The site presented by the DUF7344 domain-containing protein from an unclassified Haladaptatus posed a problem of mixed chemistry. Its helices displayed leucine, valine, alanine and phenylalanine side chains, which favor burial, alongside arginine, glutamate and histidine, which need water or a polar partner. A binder had to cover the first group while accommodating the second. All structures and changes in binding described here were predicted by computation, and none was checked experimentally.

The target sequence was: MPNSDNYHAPTLALGTAFELLANPMRRQVIYYLRESGQDVASVDELVECVHAETSVVNAPERARVGLVHRHLPKLADHGVIEFDSRSETVRYRDGHRLGAVVAFAAEHER

The starting design, a 64-residue minibinder, was: SSLEEVKAFVKIFAKNLPGEAQEEVIEIFEELLEAEEAGEADEELLKRALKRANEAVARYKKSQ

Predicted structure:
């Protein structure tokens, strides 16, 4: 069952938002989820996205390990996503504060 | 610390700008963090800080 308490507590500490966005794999996950228009994304989709965008050439398994064991749990712990490790699916939790900071990051990462 | 996270964030997204430009953006976000710690930050203050940061980056890019 998703943690709806995190969804109803929309204030993510600003320092936490900066921390979450400091890692390129976490940024690419968030960009993908915001742009895809899908309710749910699979871990396989996220691995493909992150591998293509972070230049982890010939190492999609390293991207998967990092996502599944570190980055997706970290995003879920802060209520940014819902991560179901059993079905390997992810749902983005829309957050007003994080969304504003993400938009700034996306605009300037190019 | 939150300050170190702001500096890391700015280095990612303004790394091609001179140090003076980076310091200006850091100061904008540092001011916002201080307001948040004081319980004085709201969505409007965040939007204004991000707008100021965008304008600063644009200004320095045009001078390049």
């Amino acid at each position: 069952m998703p943690n709806s308490d995190n969804y109803h507590a929309p204030t993510l500490a600003l320092g936490t938002a900066f921390e979450l966005l400091a890692n390129p794999m976490r940024r690419q996950v968030i960009y993908y989820l915001r742009e895809s228009g899908q309710d749910v994304a699979s871990v396989d989709e996220l691995v493909e996205c992150v591998h293509a965008e972070t230049s982890v050439v010939n190492a999609p398994e390293r991207a998967r390990v990092g996502l599944v064991h570190r980055h997706l749990p970290k995003l879920a712990d802060h209520g940014v996503i819902e991560f179901d490790s059993r079905s390997e699916t992810v749902r983005y939790r829309d957050g007003h504060r994080l969304g504003a900071v993400v938009a700034f990051a996306a605009e300037h990462e190019r | 610390s939150s300050l170190e996270e702001v500096k890391a964030f700015v280095k990612i997204f303004a790394k091609n700008l001179p140090g003076e430009a980076q310091e200006e953006v850091i100061e904008i976000f540092e001011e916002l963090l201080e307001a948040e710690e004081a319980g004085e930050a709201d969505e409007e203050l965040l939007k204004r800080a991000l707008k100021r940061a965008n304008e600063a980056v644009a200004r320095y890019k045009k001078s390049q």

All three binder helices met the target. Helix 1 ran across Phe18, Glu19, Ala22 and Arg27 and reached Phe104 and His108; helix 2 covered Leu14, Phe18 and Phe104 and paired with Arg97; and helix 3 followed the stretch from His96 to His108. Each mutant was made from the running best, initially this design, and compared with it. Edited positions below always belong to the binder.

With Ser2 to Asp and Glu43 to Gly in place, the binder was predicted to match the running best. Position 2, at the start of helix 1, only grazed the target's Gly15 with either side chain. Glycine in helix 3 gave up the contact of Glu43 with the target's His96, while the binder's Leu46 gained one with Ala100. Both positions seemed peripheral, and neither edit was kept.

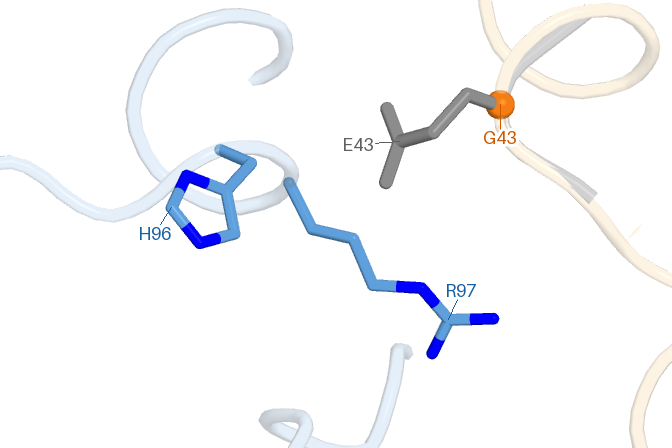
Glu43 to Gly is shown near the target's His96 and Arg97, with the old side chain in gray, the new residue in orange and target residues in blue. Each close-up shows one of several predicted models, with close polar atoms joined by dashes; the text goes by what most predictions agree on, which may be fewer bonds.

Phe13 to Tyr weakened predicted binding. In helix 1, the phenylalanine had rested against the target's Arg27, Ala105 and His108. Tyrosine retained the first two contacts and hydrogen-bonded to the backbone of Leu21, but lost His108. A hydroxyl must shed water to enter an interface, and the new bond may not have repaid that cost or the extra bulk.

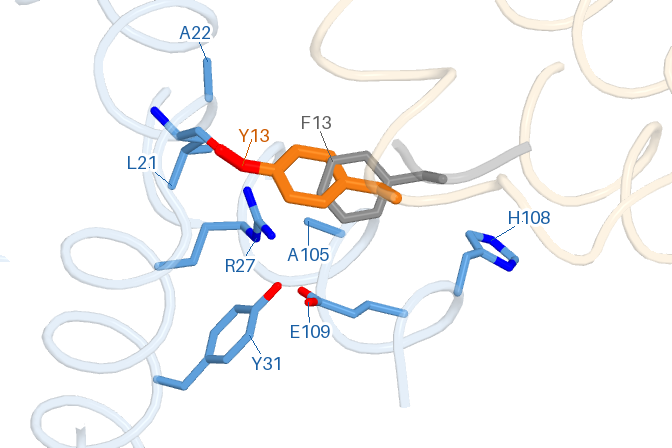
Phe13 to Tyr is shown with the target's Leu21, Arg27, Ala105 and His108.

The binder bearing Phe9 to Met and Leu46 to Ile underperformed the running best in the prediction. Phe9 had joined helix 1 to the target's Phe18, Leu21, Val101 and Phe104, whereas methionine reached only the first two. In helix 3, isoleucine kept the contact with Arg97 but lost Leu14. The binder's Val25 now touched Phe104, yet thinner hydrophobic packing was the likely cost, although it could not be apportioned between the edits.

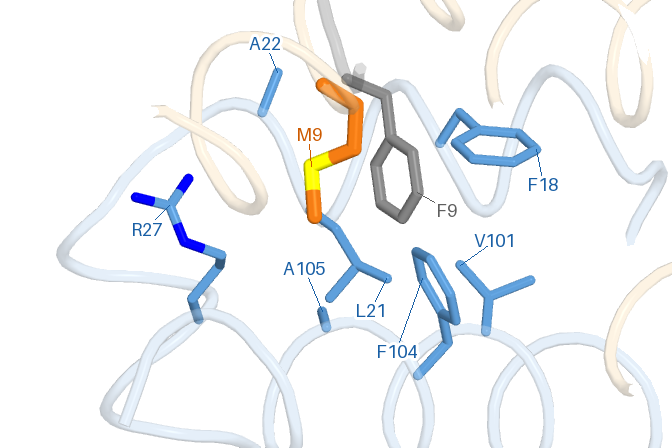
Phe9 to Met is shown among the target's Phe18, Leu21, Val101 and Phe104.

Leu33 to Tyr and Glu36 to Phe together seemed to diminish predicted affinity sharply. In helix 2, Leu33 had covered the target's Leu14 and Phe18, while Glu36 had lain against Leu14, hydrogen-bonded to its backbone and formed a salt bridge with Arg97. The mutant could not be placed reliably on the target. Crowding by two rings, or removal of the carboxylate, might have been responsible.

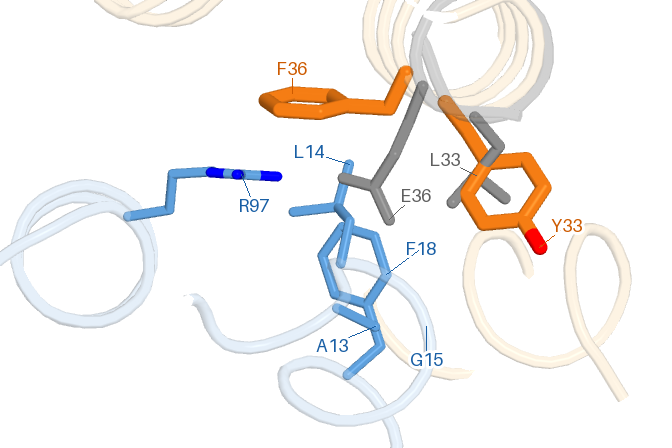
Leu33 to Tyr and Glu36 to Phe are shown with the target's Leu14, Phe18 and Arg97.

In this model, Leu32 to Ala and Leu46 to Phe appeared to leave the binder far worse at binding the target. Leu32 in helix 2 had pressed against the target's Leu14, which alanine hardly reached. Phenylalanine at position 46 retained both Leu14 and Arg97. The contacts thus pointed toward lost cover over Leu14, although this pair alone could not separate the two edits.

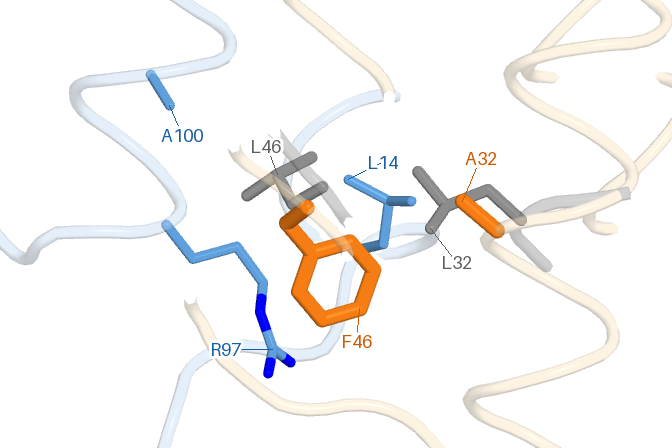
Leu32 to Ala and Leu46 to Phe are shown with the target's Leu14, Arg97 and Ala100.

With Glu36 to Arg in place, the binder was predicted to fall far below the running best, and no dependable binding geometry emerged. The edit put a positive charge where glutamate had paired with the target's Arg97. Arginine also cannot accept a hydrogen bond from a backbone amide, so both polar interactions were probably forfeited.

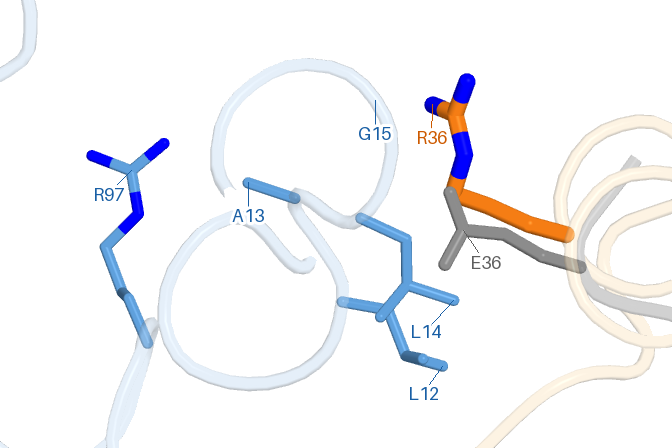
Glu36 to Arg is shown with the target's Leu14 and Arg97.

Glu36 to Trp weakened binding in the model. The indole lay against the target's Leu14 and Arg97 but made neither the backbone hydrogen bond nor the salt bridge. The binder's Glu43 paired with Arg97 instead, and its Leu46 shifted from Arg97 to Ala100. Ring packing and a substitute ion pair apparently did not replace a well-placed carboxylate.

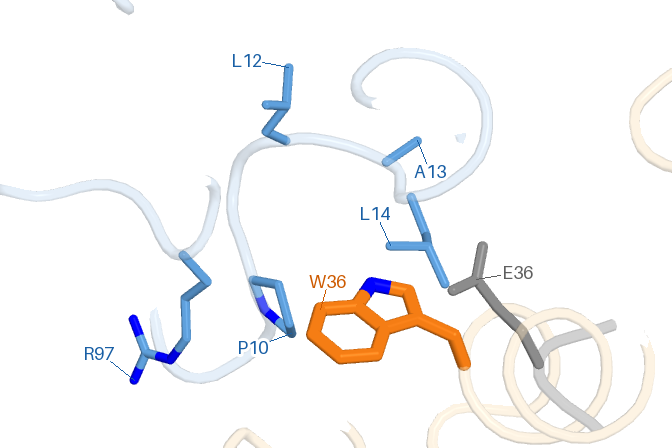
Glu36 to Trp is shown with the target's Ala13, Leu14 and Arg97.

The binder bearing Glu5 to Gln and Phe13 to Val was predicted to outperform the running best, and took its place. Glutamine in helix 1 kept the contact with the target's Glu19 without facing it with a like charge. Valine touched only Ala105, giving up Arg27 and His108, and the binder's Val25 gained a contact with Phe104. Either reduced repulsion or a closer seating of helix 1 over the smaller side chain could have explained the gain.

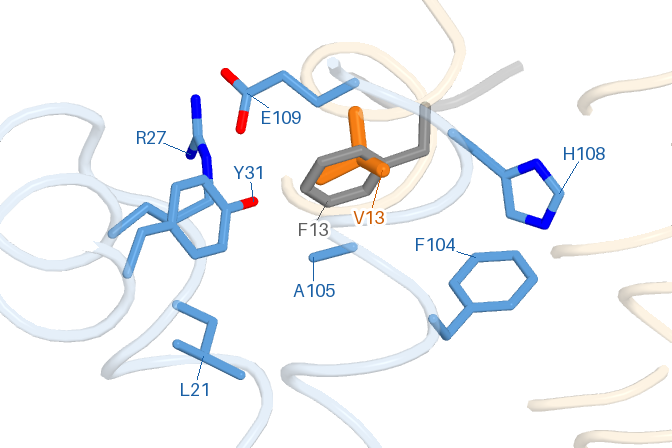
Phe13 to Val is shown with the target's Arg27, Phe104, Ala105 and His108.

Glu36 to Lys seemed to diminish computed affinity greatly. Glutamate's hydrogen bond and packing with the target's Leu14 disappeared, and the salt bridge gave way to a positive charge close to Arg97. As with arginine, the result suggested that this part of the target was poorly suited to a cation.

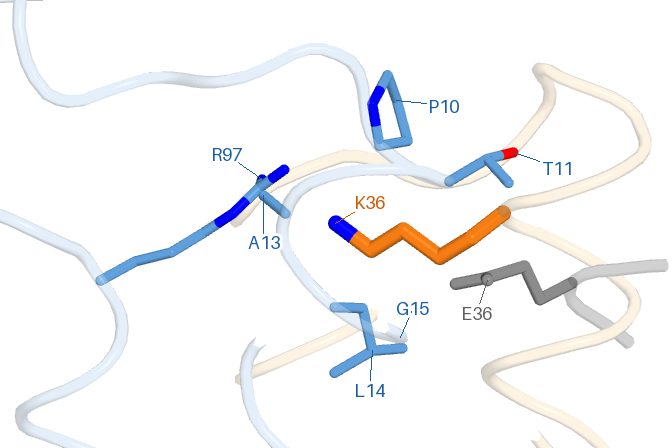
Glu36 to Lys is shown with the target's Leu14, Gly15 and Arg97.

In this model, Gln5 to Glu and Leu32 to Ile appeared to leave the binder no better or worse at binding, and the running best was retained. Isoleucine covered the target's Leu14 as leucine had, while glutamate restored the like charge beside Glu19. Unless the two effects cancelled, that charge mattered little, which made Val13 the likelier source of the earlier gain.

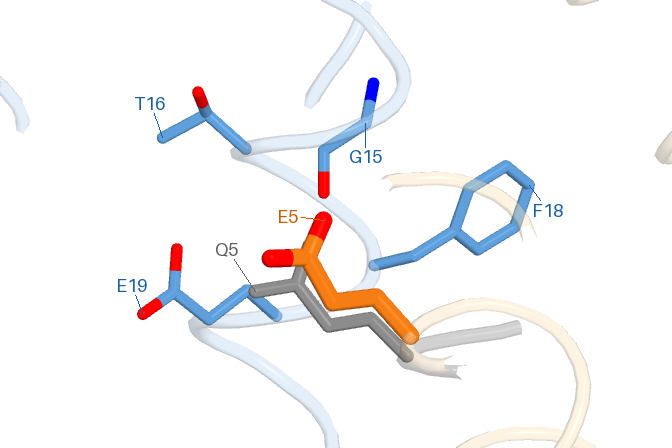
Gln5 to Glu is shown with the target's Phe18 and Glu19.

With Val25 to Asn in place, the binder was expected to underperform the running best by a wide margin. Val25 in helix 2 had lain against the target's Phe104, and the mutant yielded no trustworthy complex. An amide is costly to bury beside an aromatic ring, and asparagine is a poor helix former, so either the interface or the fold may have suffered.

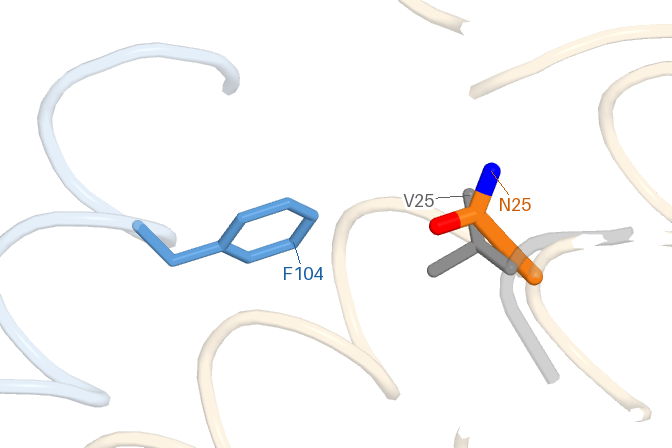
Val25 to Asn is shown beside the target's Phe104, with the mutant laid onto the earlier design's pose.

Leu46 to Val left predicted binding about unchanged and was not adopted. Leucine had leaned on the target's Arg97, whereas the shorter valine only brushed Leu14, Arg97 and Ala100. Elsewhere, the backbone of the binder's Ala41 hydrogen-bonded to Arg97 and its Val57 met Phe104, adjustments that may have offset the looser packing.

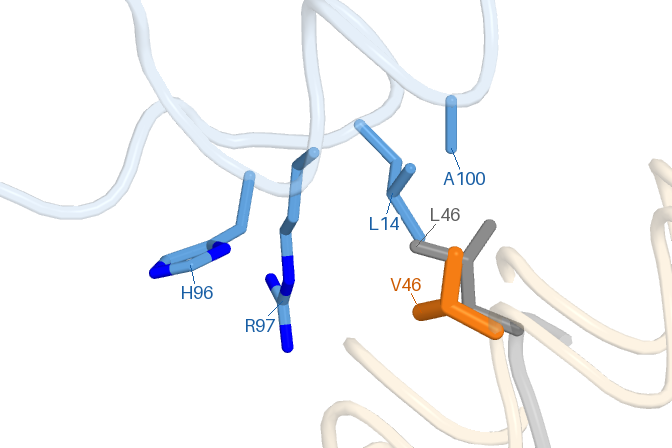
Leu46 to Val is shown with the target's Leu14, Arg97 and Ala100.

The binder bearing Ile12 to Gln outperformed the running best in the prediction and was carried forward. By this stage, the isoleucine in helix 1 made only glancing contact with the target's Ala22 and Arg27. Glutamine lay along Arg27 and hydrogen-bonded both to it and to the backbone of Ala22. Its amide, which can both donate and accept hydrogen bonds, appeared to suit this polar margin better than a hydrocarbon did.

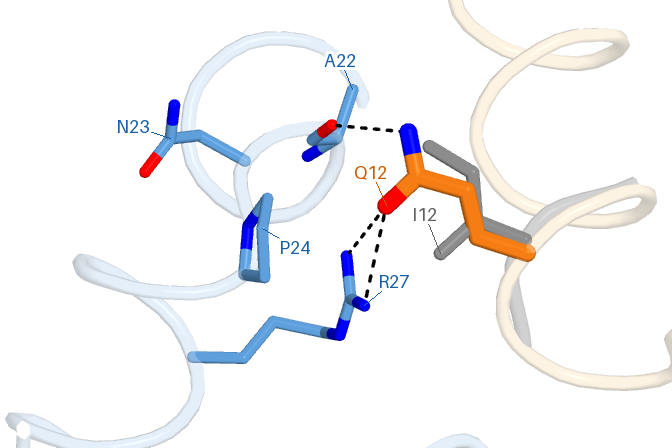
Ile12 to Gln is shown with the target's Ala22, Asn23, Pro24 and Arg27.

Leu32 to Arg seemed to leave modelled affinity intact, and was not kept. Arginine still lay against the target's Leu14, presumably through its aliphatic stem, and the binder's Leu46 also reached that residue. However, Gln5 lost its contact with the target's Phe18, and Gln12 and Glu36 lost their hydrogen bonds to the target backbone. The contacts did not explain why these losses cost so little.

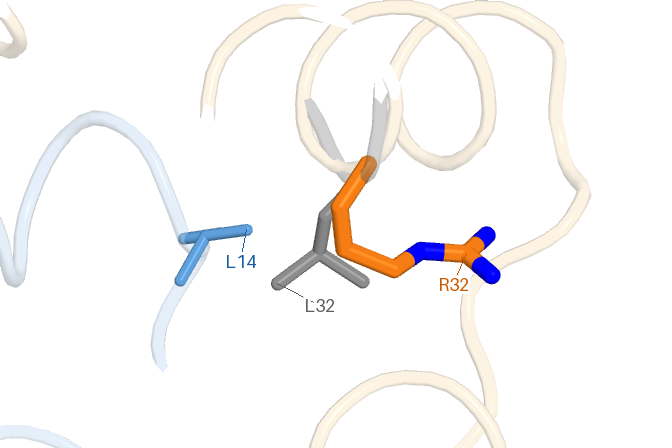
Leu32 to Arg is shown beside the target's Leu14.

In this model, Leu46 to Phe alone appeared to leave the binder neither better nor worse, so leucine stayed. The ring extended the contact from the target's Arg97 to Leu14, Ala100 and Val101, while the binder's Leu50 lost Phe104 and its Val57 gained it. Packing seemed to have been redistributed without net benefit. This tolerance implicated Leu32 to Ala in the earlier large loss, although the surrounding sequence had since changed.

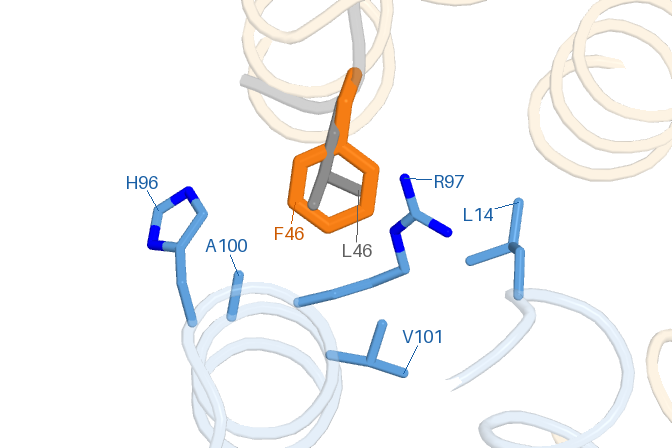
Leu46 to Phe is shown with the target's Leu14, Arg97, Ala100 and Val101.

With Gln5 to Asp in place, the binder was predicted to outperform the running best, and became the new one. Aspartate touched the target's Phe18 and Glu19 just as glutamine had, and added a like charge near Glu19. These contacts did not account for the improvement. The shorter side chain may have fitted better, or its charge may have stabilized the amino-terminal end of helix 1.

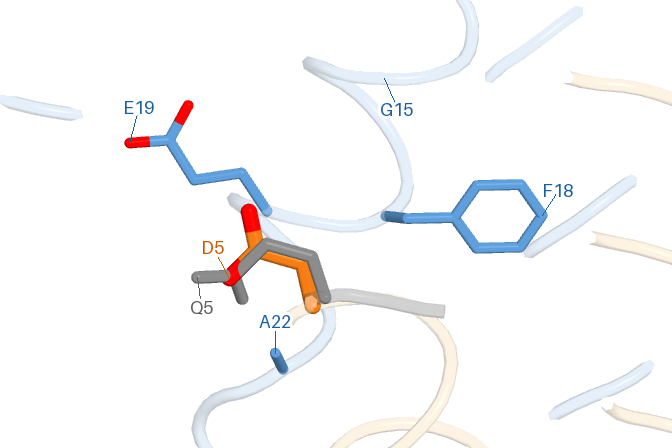
Gln5 to Asp is shown with the target's Gly15, Phe18, Glu19 and Ala22.

Asp5 to Glu and Glu36 to Gln together weakened predicted binding. Position 5 kept its charge and its contacts with the target's Phe18 and Glu19. Gln36 preserved the packing and backbone hydrogen bond with Leu14 but could form no salt bridge with Arg97. Loss of that pair agreed with the other results at position 36, although lengthening residue 5 might also have contributed.

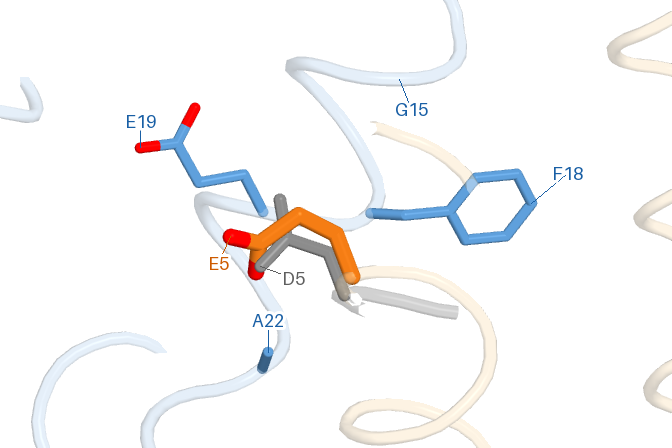
Asp5 to Glu is shown with the target's Phe18, Glu19 and Ala22.

The binder bearing Phe9 to Arg and Leu50 to Arg was computed to fall far short of the running best, and no credible pose was found. Phe9 had sat among the target's Phe18, Leu21, Val101, Phe104 and Ala105, and Leu50 in helix 3 had covered Ala100 and Phe104. Introducing charges into this nonpolar center was probably costly, though neither edit was tested alone.

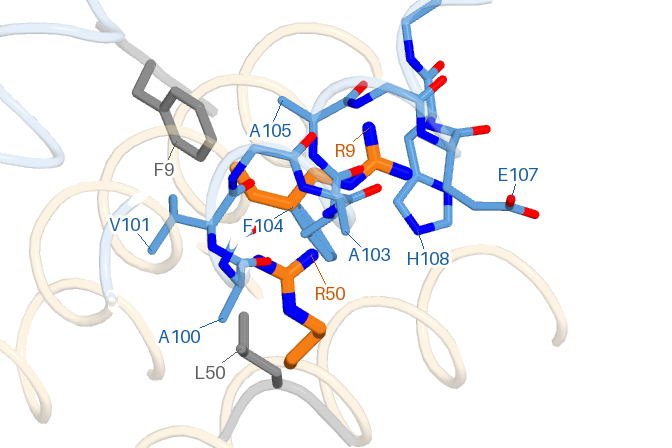
Phe9 to Arg and Leu50 to Arg are shown near the target's Ala100, Val101, Phe104 and Ala105, with the mutant laid onto the earlier design's pose.

Asp5 to Glu and Val13 to Phe seemed to diminish predicted affinity severely. Valine, which by now touched the target's Arg27, Ala105 and His108, gave way to a ring lying against Phe104, His108 and Glu109. Position 5 lost its contact with Phe18, and the binder's Gln12 lost its hydrogen bond to the Ala22 backbone. The ring may have displaced helix 1, consistent with the earlier results at position 13, but the two edits were not separated.

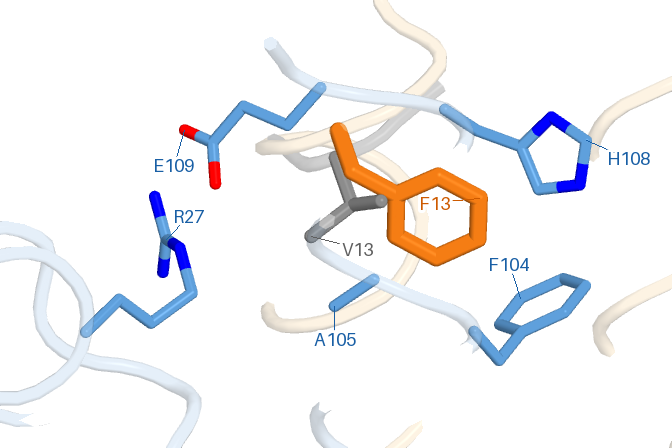
Val13 to Phe is shown with the target's Arg27, Phe104, Ala105, His108 and Glu109.

The best design overall therefore differed from the start by Glu5 to Asp, Ile12 to Gln and Phe13 to Val, all in helix 1. It was predicted to bind far better than the starting design, through a confidently modelled interface.

Its sequence was: SSLEDVKAFVKQVAKNLPGEAQEEVIEIFEELLEAEEAGEADEELLKRALKRANEAVARYKKSQ

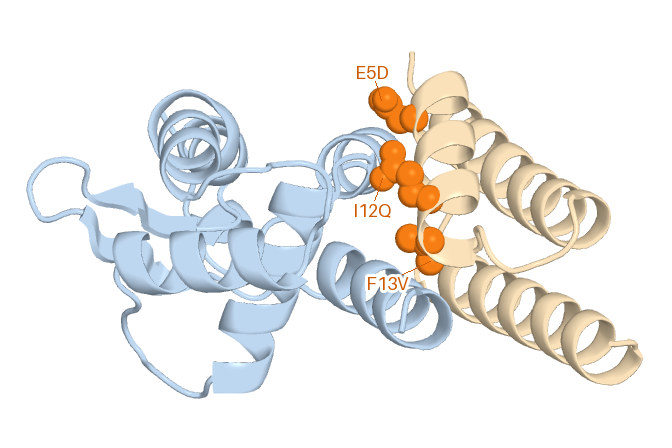
The final complex is shown with the target in pale blue, the binder in pale orange and the side chains that differ from the start as orange spheres.

Taken together, the predictions favored a hydrophobic center with well-matched polar groups at its edges. The binder's Phe9, Val25, Phe29, Leu33 and Leu50 covered the surface around the target's Phe18 and Phe104, and every mutant that made this group more polar fared much worse; Phe29 itself was never varied. At the edges, the models preferred glutamate at position 36, facing Arg97 and the Leu14 backbone, and glutamine at position 12, facing Arg27 and the Ala22 backbone. They also favored the compact valine at position 13 and aspartate at position 5, despite the nearby Glu19. Position 32 appeared to need enough length to cover the target's Leu14, position 46 accepted valine, leucine or phenylalanine, and positions 2 and 43 seemed permissive. The changes to avoid, on these predictions, were polar or charged side chains in the center, an aromatic ring at position 13, and any loss of the carboxylate at position 36, above all its replacement by a positive charge.